The target is the DUF4065 domain-containing protein from Bifidobacterium choloepi.

Target sequence: MGRSGTLKALDVANCLIDHYGQGGDMTSLRINRLVYFAQAVSLQQFHQPLFDDAIQAWQDGPVQPDVYHAFQRYGRGCVRATEESYTVTPLLEDVAETLMNSYGQLSTFDLVRLAHGDGSAWSNVYDGSRDVAVITDRDILDSVDGKPNDRLRSHTLTEGFEHAMQKWPNTMKLLEDD

Starting minibinder sequence: SALEKLKKLHKEIAKEVKKNPDSKKAIALYFIVKNRIKEFEEKGYTGPQYEDYLDEDVRFYQRIFDKIKKEN

Backbone model:
Amino acid sequence: MGRSGTLKALDVANCLIDHYGQGGDMTSLRINRLVYFAQAVSLQQFHQPLFDDAIQAWQDGPVQPDVYHAFQRYGRGCVRATEESYTVTPLLEDVAETLMNSYGQLSTFDLVRLAHGDGSAWSNVYDGSRDVAVITDRDILDSVDGKPNDRLRSHTLTEGFEHAMQKWPNTMKLLEDD
Amino acid sequence: SALEKLKKLHKEIAKEVKKNPDSKKAIALYFIVKNRIKEFEEKGYTGPQYEDYLDEDVRFYQRIFDKIKKEN
């Protein structure tokens, strides 16, 4: 029996750009990392993959190639959703909300560091060359990426936000909503 | 450079902390930005991608700072 309705990574990217990109900080690098962590959140917290497209281990971290190529033309600028229609499902909406209340409150550099830090799927897969390896759903599930822990991201540059989030957990959400 | 931009932003945040010493959000942002400056100075990140990363951080932290100032 054939499958249909399966999301593409680009559906996820376009959804995030349209619903959360109004702040002027959604660059091609940022959206690519957020799409990666969307898959990780979906696997870890929603117990199913969000999309079937392969994620690759590149030198600077995990990259979804279709998303990379769709938005590379923007260089360092903020991206816009593609002109093609895209699919949104209830799962995508739920994952996106969870993602943007956590990873979405971090800077792009924080996302880059988390994506290739100790315990990440990338760090367990990347072999030190530019040759491309695939980061599988199992690799993500065996990693720290996407786990439901508001302090899983205990990284040095989050000390001040970590303290504030413990005391006022919605601080970043309030800043973004205004 | 993006590092110099971040240092300028850090000074503006310091002024806000002095004006509103009870603003926990301004204090948190002050230390976050201070730590990012220290990290880039100590780690010696090289390559054009790090200028881009830091420039994105400057824009991100500026937006947060602007919202904190409006709150006051």

All structures and outcomes here are a model's predictions, plausible but not checked by experiment.

The first design, Phe31Leu in helix 2 of the binder, was about as good a predicted binder as the start. The phenylalanine had no steady contact with the target, whereas the leucine settled against target Ala164 and Trp168. Leucine suits such a nonpolar surface, but the added contact brought no clear benefit, and the starting design remained the parent sequence.

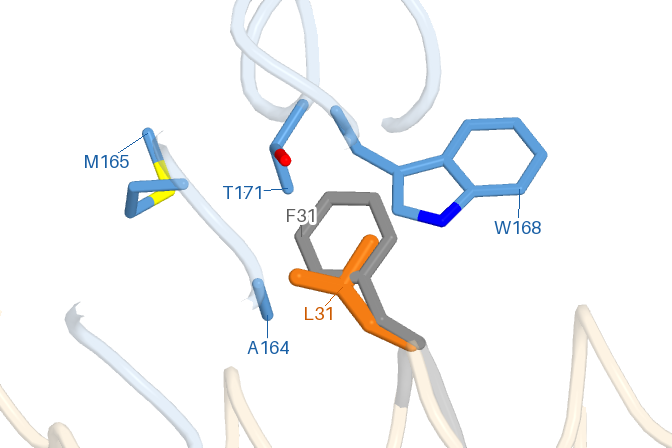
Phe31Leu near target Ala164, Met165, Trp168 and Thr171, with the old binder laid onto the new pose, the old side chain gray, the new one orange and target residues blue. Dashes in these pictures mark polar contacts in a single prediction; the text goes by what most predictions agree on, which may be fewer bonds.

Gln49Lys, in helix 3, gave a better predicted binder. The glutamine had only grazed target Asp60, while the lysine formed a salt bridge with it, so supplying a complementary charge probably explains the gain. Elsewhere, binder Lys18 met target Leu175 and binder Phe31 met target Trp168. This design became the parent sequence.

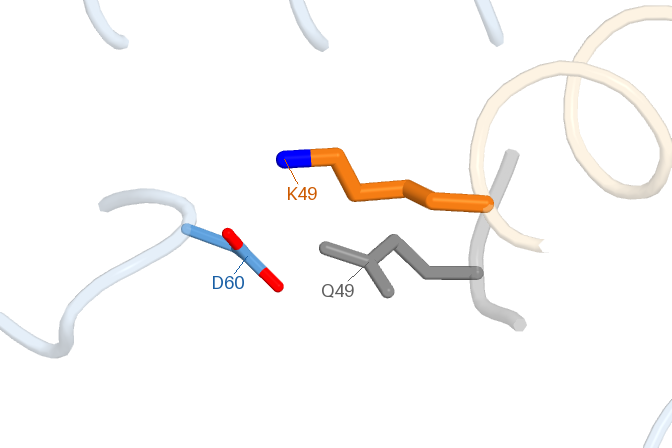
Gln49Lys beside target Asp60.

With Arg36Ile in helix 2, the design was a far poorer predicted binder. The arginine had hydrogen-bonded to target Ser107, lain against Phe109 and formed a salt bridge with Asp110, apparently outweighing its closeness to the target's positive Arg113. The short, nonpolar isoleucine made no lasting contact. Binder Glu56 also lost its hydrogen bonds to target Thr27 and Thr108, and Arg36 was retained.

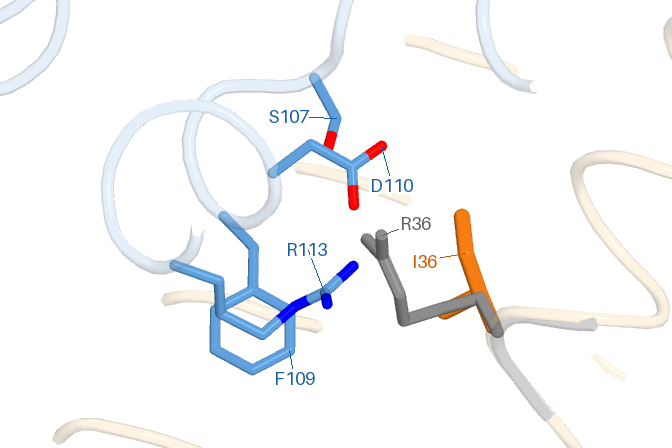
Arg36Ile with target Ser107, Phe109, Asp110 and Arg113.

Lys11Phe/Glu39Pro made a poorer predicted binder and was dropped. Position 11, in helix 1, had no steady target contact before or after. In helix 2, proline removed the salt bridge from Glu39 to target Arg113, and binder Arg36 lost its bonds to target Ser107 and Asp110. Proline lacks the backbone NH that a helix uses for hydrogen bonding and may have disturbed this stretch, although the two substitutions were not tested separately.

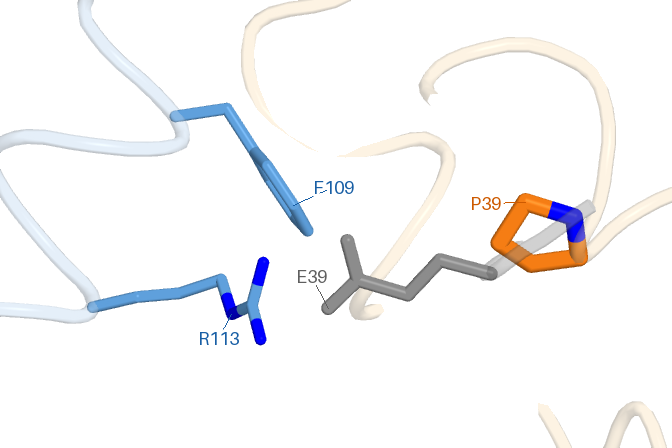
Glu39Pro near target Phe109 and Arg113.

Glu39Tyr produced a much poorer predicted binder. The tyrosine rested against target Phe109 and Arg113 but could not replace the glutamate's salt bridge to that arginine. Binder Tyr50 also came away from target Phe109, and binder Glu56 lost its hydrogen bond to target Thr108. Negative charge seemed more useful here than aromatic bulk, and the glutamate stayed.

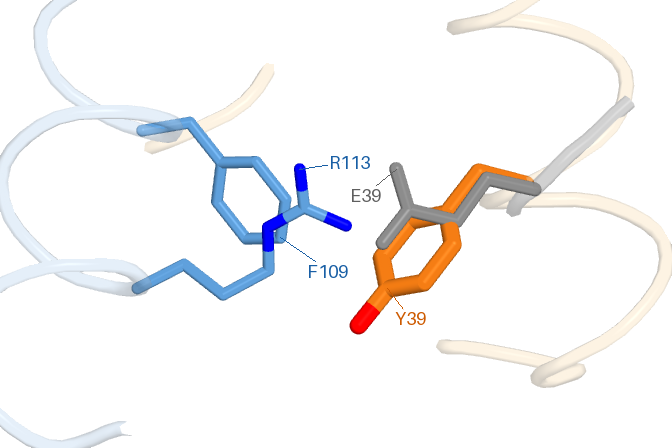
Glu39Tyr alongside target Phe109 and Arg113.

The design carrying Phe40Met, in helix 2, was a poorer predicted binder. The original ring had touched target Phe109, and the flexible methionine held no steady contact in its place. Binder Tyr45 and Leu54 picked up contacts with target Arg113 and Phe109, respectively, but the salt bridge from binder Lys49 to target Asp60 disappeared. The losses presumably outweighed the gains, and Phe40 was kept.

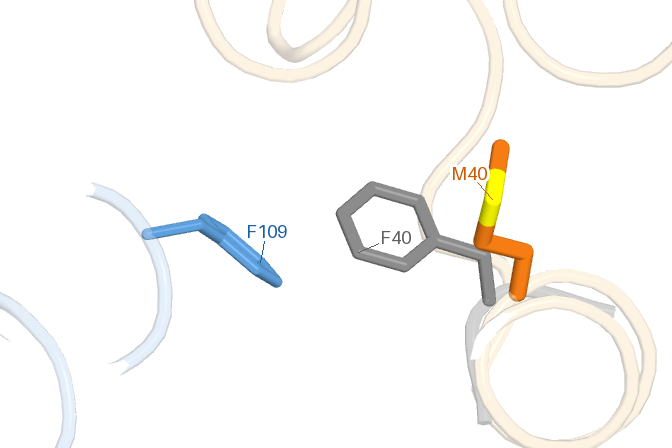
Phe40Met next to target Phe109.

Tyr50Trp, in helix 3, yielded a poorer predicted binder and was set aside. Both rings lay against target Phe109, so the larger one found no new partner, and binder Glu56 lost its hydrogen bond to target Thr108. The indole may have nudged the helix, but the contacts explain little of this result.

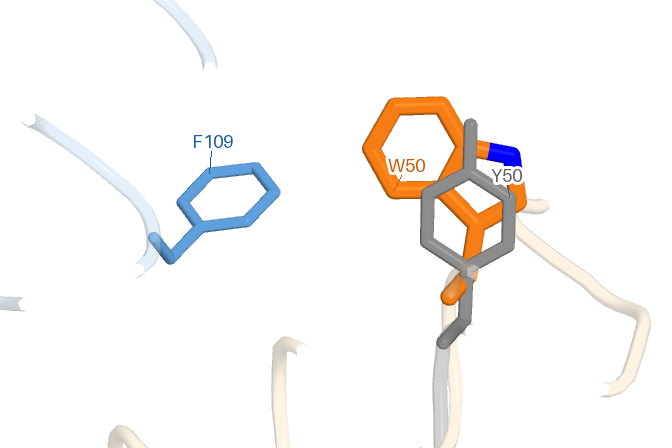
Tyr50Trp with target Phe109.

Glu39Asp left the design neither a better nor a poorer predicted binder. Aspartate preserved the salt bridge to target Arg113, consistent with a role for negative charge here. Binder Lys43 ended up near that same positively charged arginine, with no evident net cost. The parent sequence was unchanged.

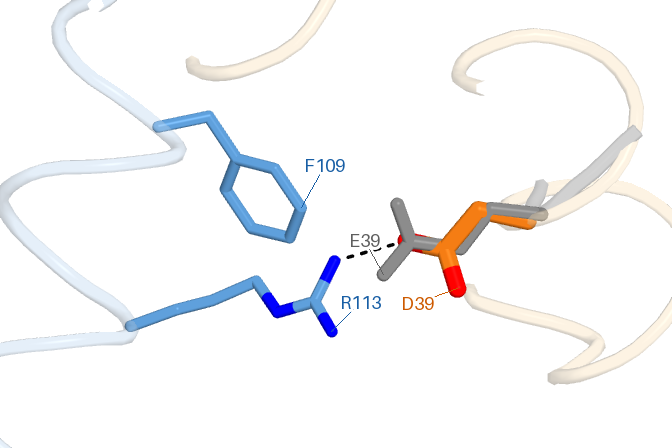
Glu39Asp beside target Phe109 and Arg113.

Lys18Arg/Asp57Tyr was a far poorer predicted binder, and neither substitution was kept. In the parent sequence, Lys18 in helix 1 had touched target Met172 and Leu175, while Asp57 in helix 3 had hydrogen-bonded to target Ser107 and the backbone of Phe109. The variant could not be placed reliably on the target, leaving its contacts unknown. Putting a large ring where a small carboxylate met the target's backbone is a plausible cause, but its effect was not isolated.

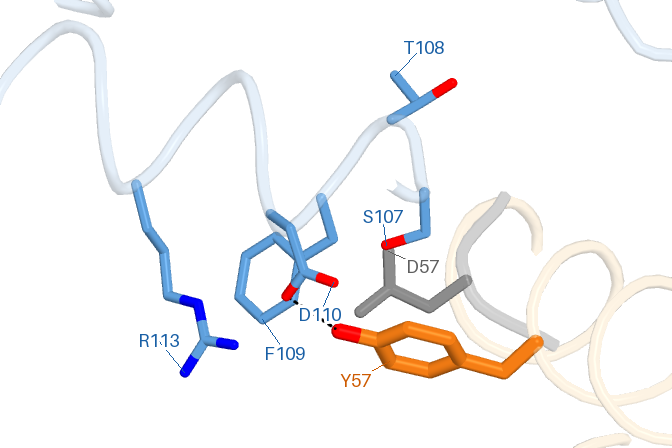
Asp57Tyr with target Ser107, Thr108, Phe109, Asp110 and Arg113.

Phe31Leu/Arg59Leu gave a better predicted binder and became the parent sequence. Leu31 kept the contacts that Phe31 had by then made with target Ala164 and Trp168, but not those with Thr171 and Leu174. In helix 3, position 59 exchanged a hydrogen bond to the backbone of target Arg76 for contact with target Asp25. Binder Asp55 gained a salt bridge to that arginine, binder Tyr30 reached target Leu174, and target Thr108 lost its hydrogen bond with binder Glu56 while its backbone gained one with binder Asp57.

Since Phe31Leu alone had been neutral on the starting sequence, the benefit may have come from Arg59Leu or from the combination. Removing a positive charge near target Arg76 could have made that residue easier for the binder's acids to engage.

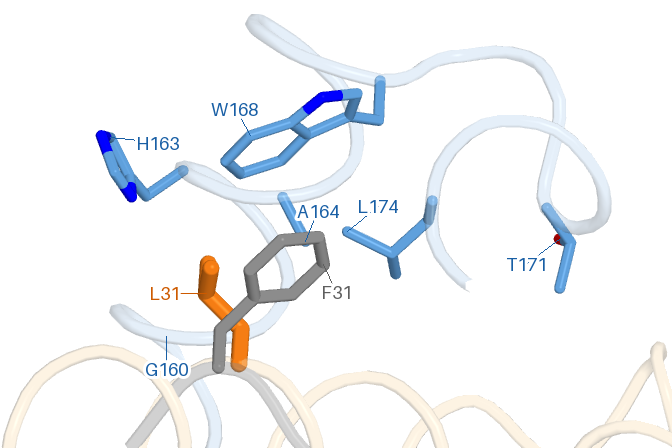
Phe31Leu among target Gly160, His163, Ala164, Trp168, Thr171 and Leu174.

Tyr50Met/Phe60Tyr, both in helix 3, resulted in a much poorer predicted binder. Met50 still touched target Phe109, as the tyrosine had. Phe60 had nestled among target Asp25, Arg30, Gln105, Leu106 and Ser107, whereas Tyr60 stayed against only the last two and hydrogen-bonded to the Gln105 backbone. Binder Asp57 lost its bond to the backbone of target Thr108, and binder Tyr61 left target Ser107. Either substitution could have contributed, and both were discarded.

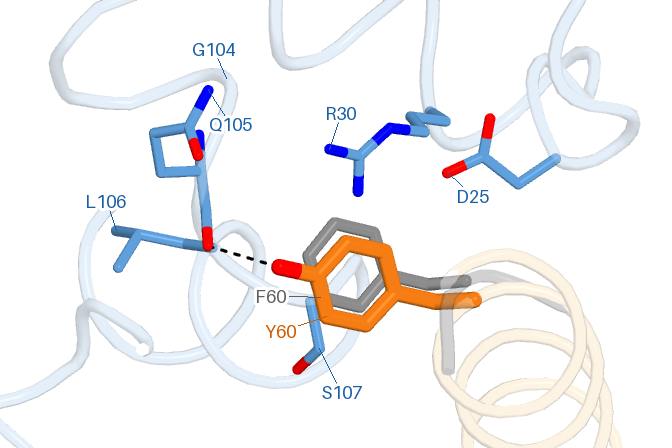
Phe60Tyr amid target Asp25, Arg30, Gln105, Leu106 and Ser107.

Glu39Asp, made on the current parent sequence, was a poorer predicted binder and was not adopted. The salt bridge to target Arg113 again survived. Farther away, binder Ile64 replaced binder Lys25 against target Leu157, binder Tyr30 lost a hydrogen bond to the backbone of target Leu174, and binder Tyr61 parted from target Ser107. Perhaps the shorter acid required a small shift that this sequence tolerated less well than the earlier one.

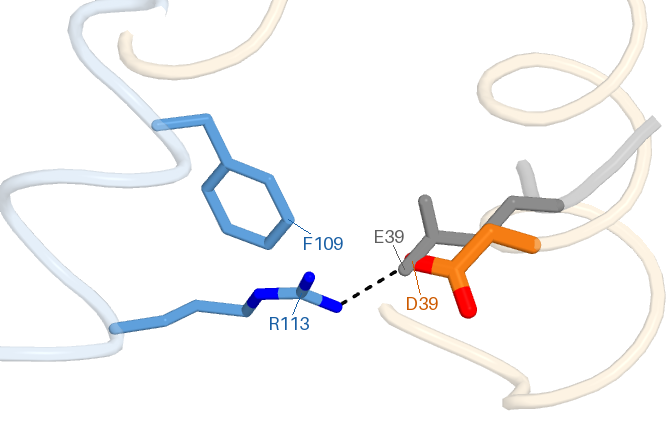
Glu39Asp near target Phe109 and Arg113.

Ala28Met/Tyr53Leu made a poorer predicted binder, leaving the parent sequence in place. In helix 2, Met28 added target Gly160 to the alanine's contacts with Leu157 and Phe161. In helix 3, Leu53 held on to target Phe109 and Val112 but lacked the tyrosine's reach to Leu29. Binder Lys34 and Lys38 met target Trp168, and hydrogen bonding with target Thr108 passed from binder Asp57 back to Glu56. Extra bulk at 28 or the missing ring at 53 could each have been responsible.

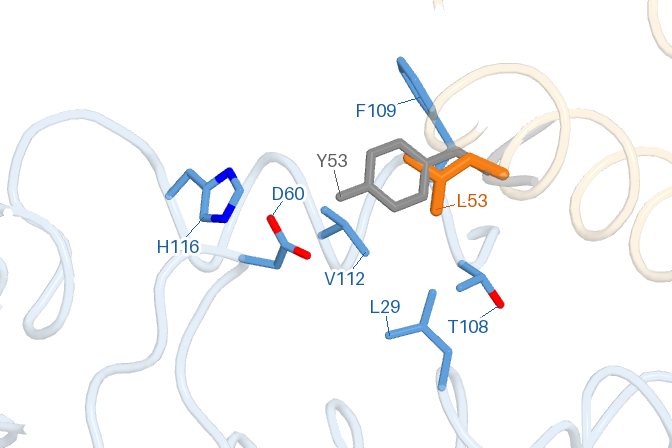
Tyr53Leu with target Leu29, Asp60, Thr108, Phe109, Val112 and His116.

With Lys24Pro/Ala28Gly in helix 2, the design was a better predicted binder, and both substitutions were carried forward. Lys24 had leaned on target Phe161, whereas Pro24 met Met165. Gly28 gave up the alanine's packing against target Leu157 and Phe161, only brushing Gly160, Phe161 and Ala164. Binder Pro21 gained contact and a backbone hydrogen bond with target Thr171, and binder Lys25 moved from target Leu157 to Phe161, which binder Ile27 left. Binder Tyr30 lost its bond to the backbone of target Leu174.

Proline is often tolerated near the beginning of a helix, and glycine lets helices approach closely. Together they may have allowed a better seating against this target helix, though neither can be credited alone.

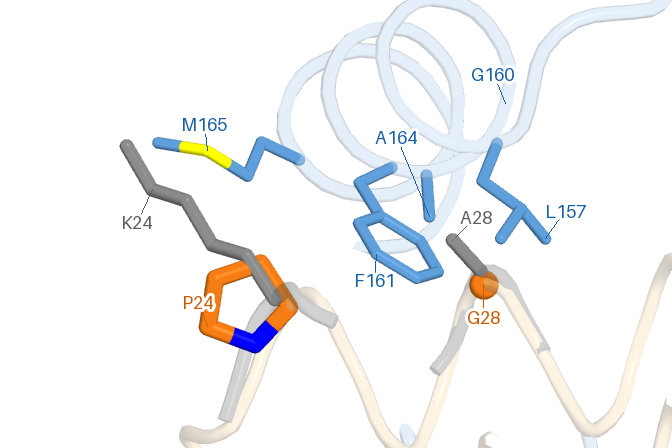
Lys24Pro/Ala28Gly with target Leu157, Gly160, Phe161, Ala164 and Met165.

Lys49Tyr produced a far poorer predicted binder. Tyrosine still touched target Asp60 but had no charge for a salt bridge, and binder Asp55 no longer lay against target Arg76. Together with the earlier gain over glutamine, this suggested that positive charge mattered more than simple contact at position 49. The lysine remained.

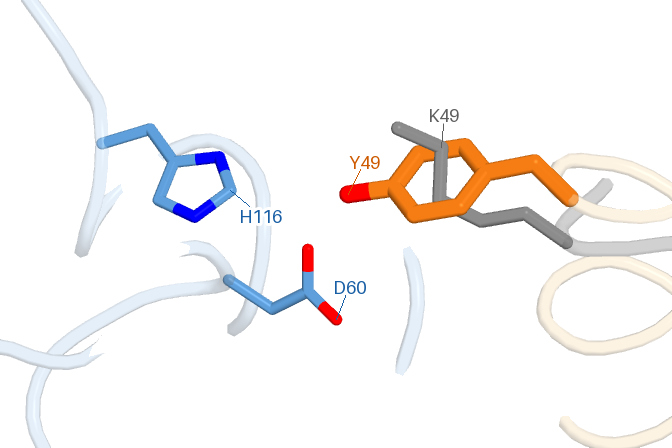
Lys49Tyr beside target Asp60 and His116.

Glu56Asp, in helix 3, was a better predicted binder and became the parent sequence. The aspartate retained the hydrogen bond to target Thr27 and the contacts with Thr27 and Thr108, let go of Leu29 and added a salt bridge to Arg76. That target arginine lost its contact and salt bridge with binder Asp55 but gained a hydrogen bond to the backbone of binder Asp52. The shorter side chain seemingly placed its carboxylate where it could serve both the threonine and the arginine.

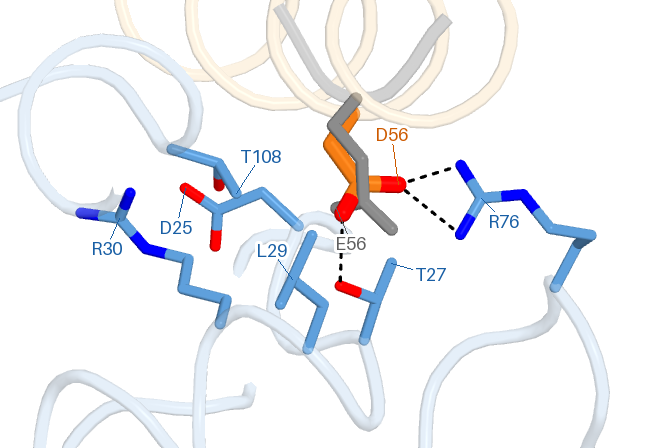
Glu56Asp among target Asp25, Thr27, Leu29, Arg30, Arg76 and Thr108.

Lys18Asn/Phe60Trp gave a much poorer predicted binder and was dropped. Lys18 had rested on target Leu175, while the shorter asparagine only skimmed Met172 and Leu175. Trp60 kept all of the phenylalanine's target neighbors, now including Leu157, but binder Arg63 lost its salt bridge to target Asp25 and moved away from target Arg30. Lost packing at 18 and crowding by the indole at 60 are both possible explanations.

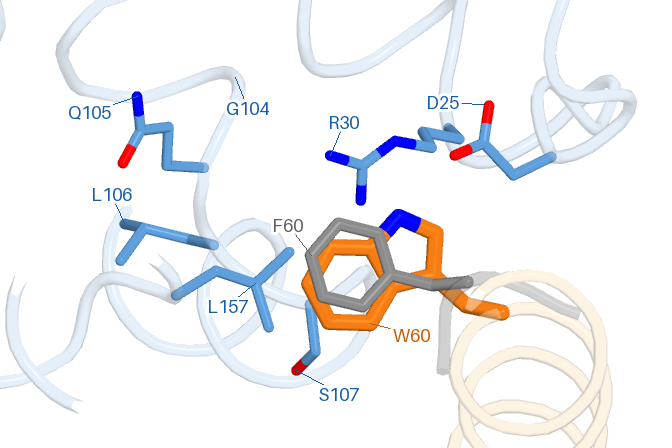
Phe60Trp with target Asp25, Arg30, Gln105, Leu106, Ser107 and Leu157.

Phe60Tyr on its own was a poorer predicted binder, and Phe60 stayed. The tyrosine remained against target Asp25, Leu106 and Ser107 and hydrogen-bonded to the Gln105 backbone, but lost the packing with Arg30, Gln105 and Leu157. The new polar bond apparently did not repay the looser fit of the ring.

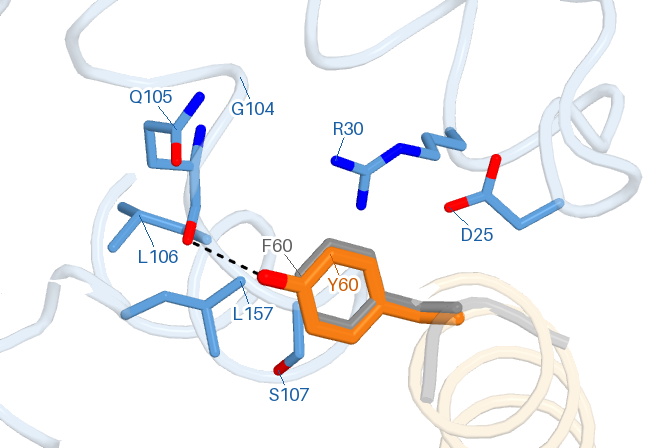
Phe60Tyr with target Asp25, Arg30, Gln105, Leu106, Ser107 and Leu157.

The best design overall carried Lys24Pro/Ala28Gly/Phe31Leu/Gln49Lys/Glu56Asp/Arg59Leu. It was a far better predicted binder than the start, with a confidently modelled interface.

Final sequence: SALEKLKKLHKEIAKEVKKNPDSPKAIGLYLIVKNRIKEFEEKGYTGPKYEDYLDDDVLFYQRIFDKIKKEN

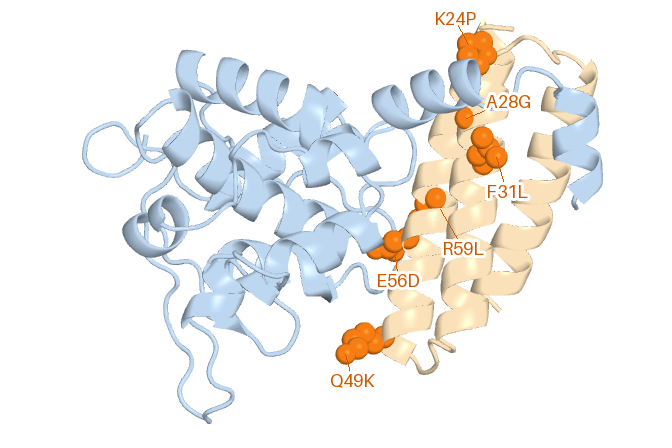
The whole final complex, with the target pale blue, the binder pale orange and side chains that differ from the start as orange spheres.

For this target, the predictions favor a binder that surrounds target Phe109 with aromatic side chains, here Phe40, Tyr45, Tyr50 and Tyr53, and matches the nearby charges. That means binder Arg36 for target Asp110, an acid at 39 (preferably glutamate) for target Arg113, and binder Lys49 for target Asp60. Along helix 3 they favor aspartates at 52 and 56 for target Arg76, another at 57 for target Ser107 and the adjacent backbone, phenylalanine at 60, and arginine at 63 for target Asp25, although positions 45, 52 and 63 were never varied. Binder Pro24, Gly28 and Leu31 suit the target surface around Ala164, Met165 and Trp168, and binder Leu59 fits beside target Asp25, but their benefits appeared only in pairs.

The predictions argue against removing the charges at binder positions 36, 39 and 49, and against methionine at 40, tryptophan at 50 or tyrosine at 60. Paired substitutions also cast doubt on proline at 39, a bulky ring at 57 and tryptophan at 60.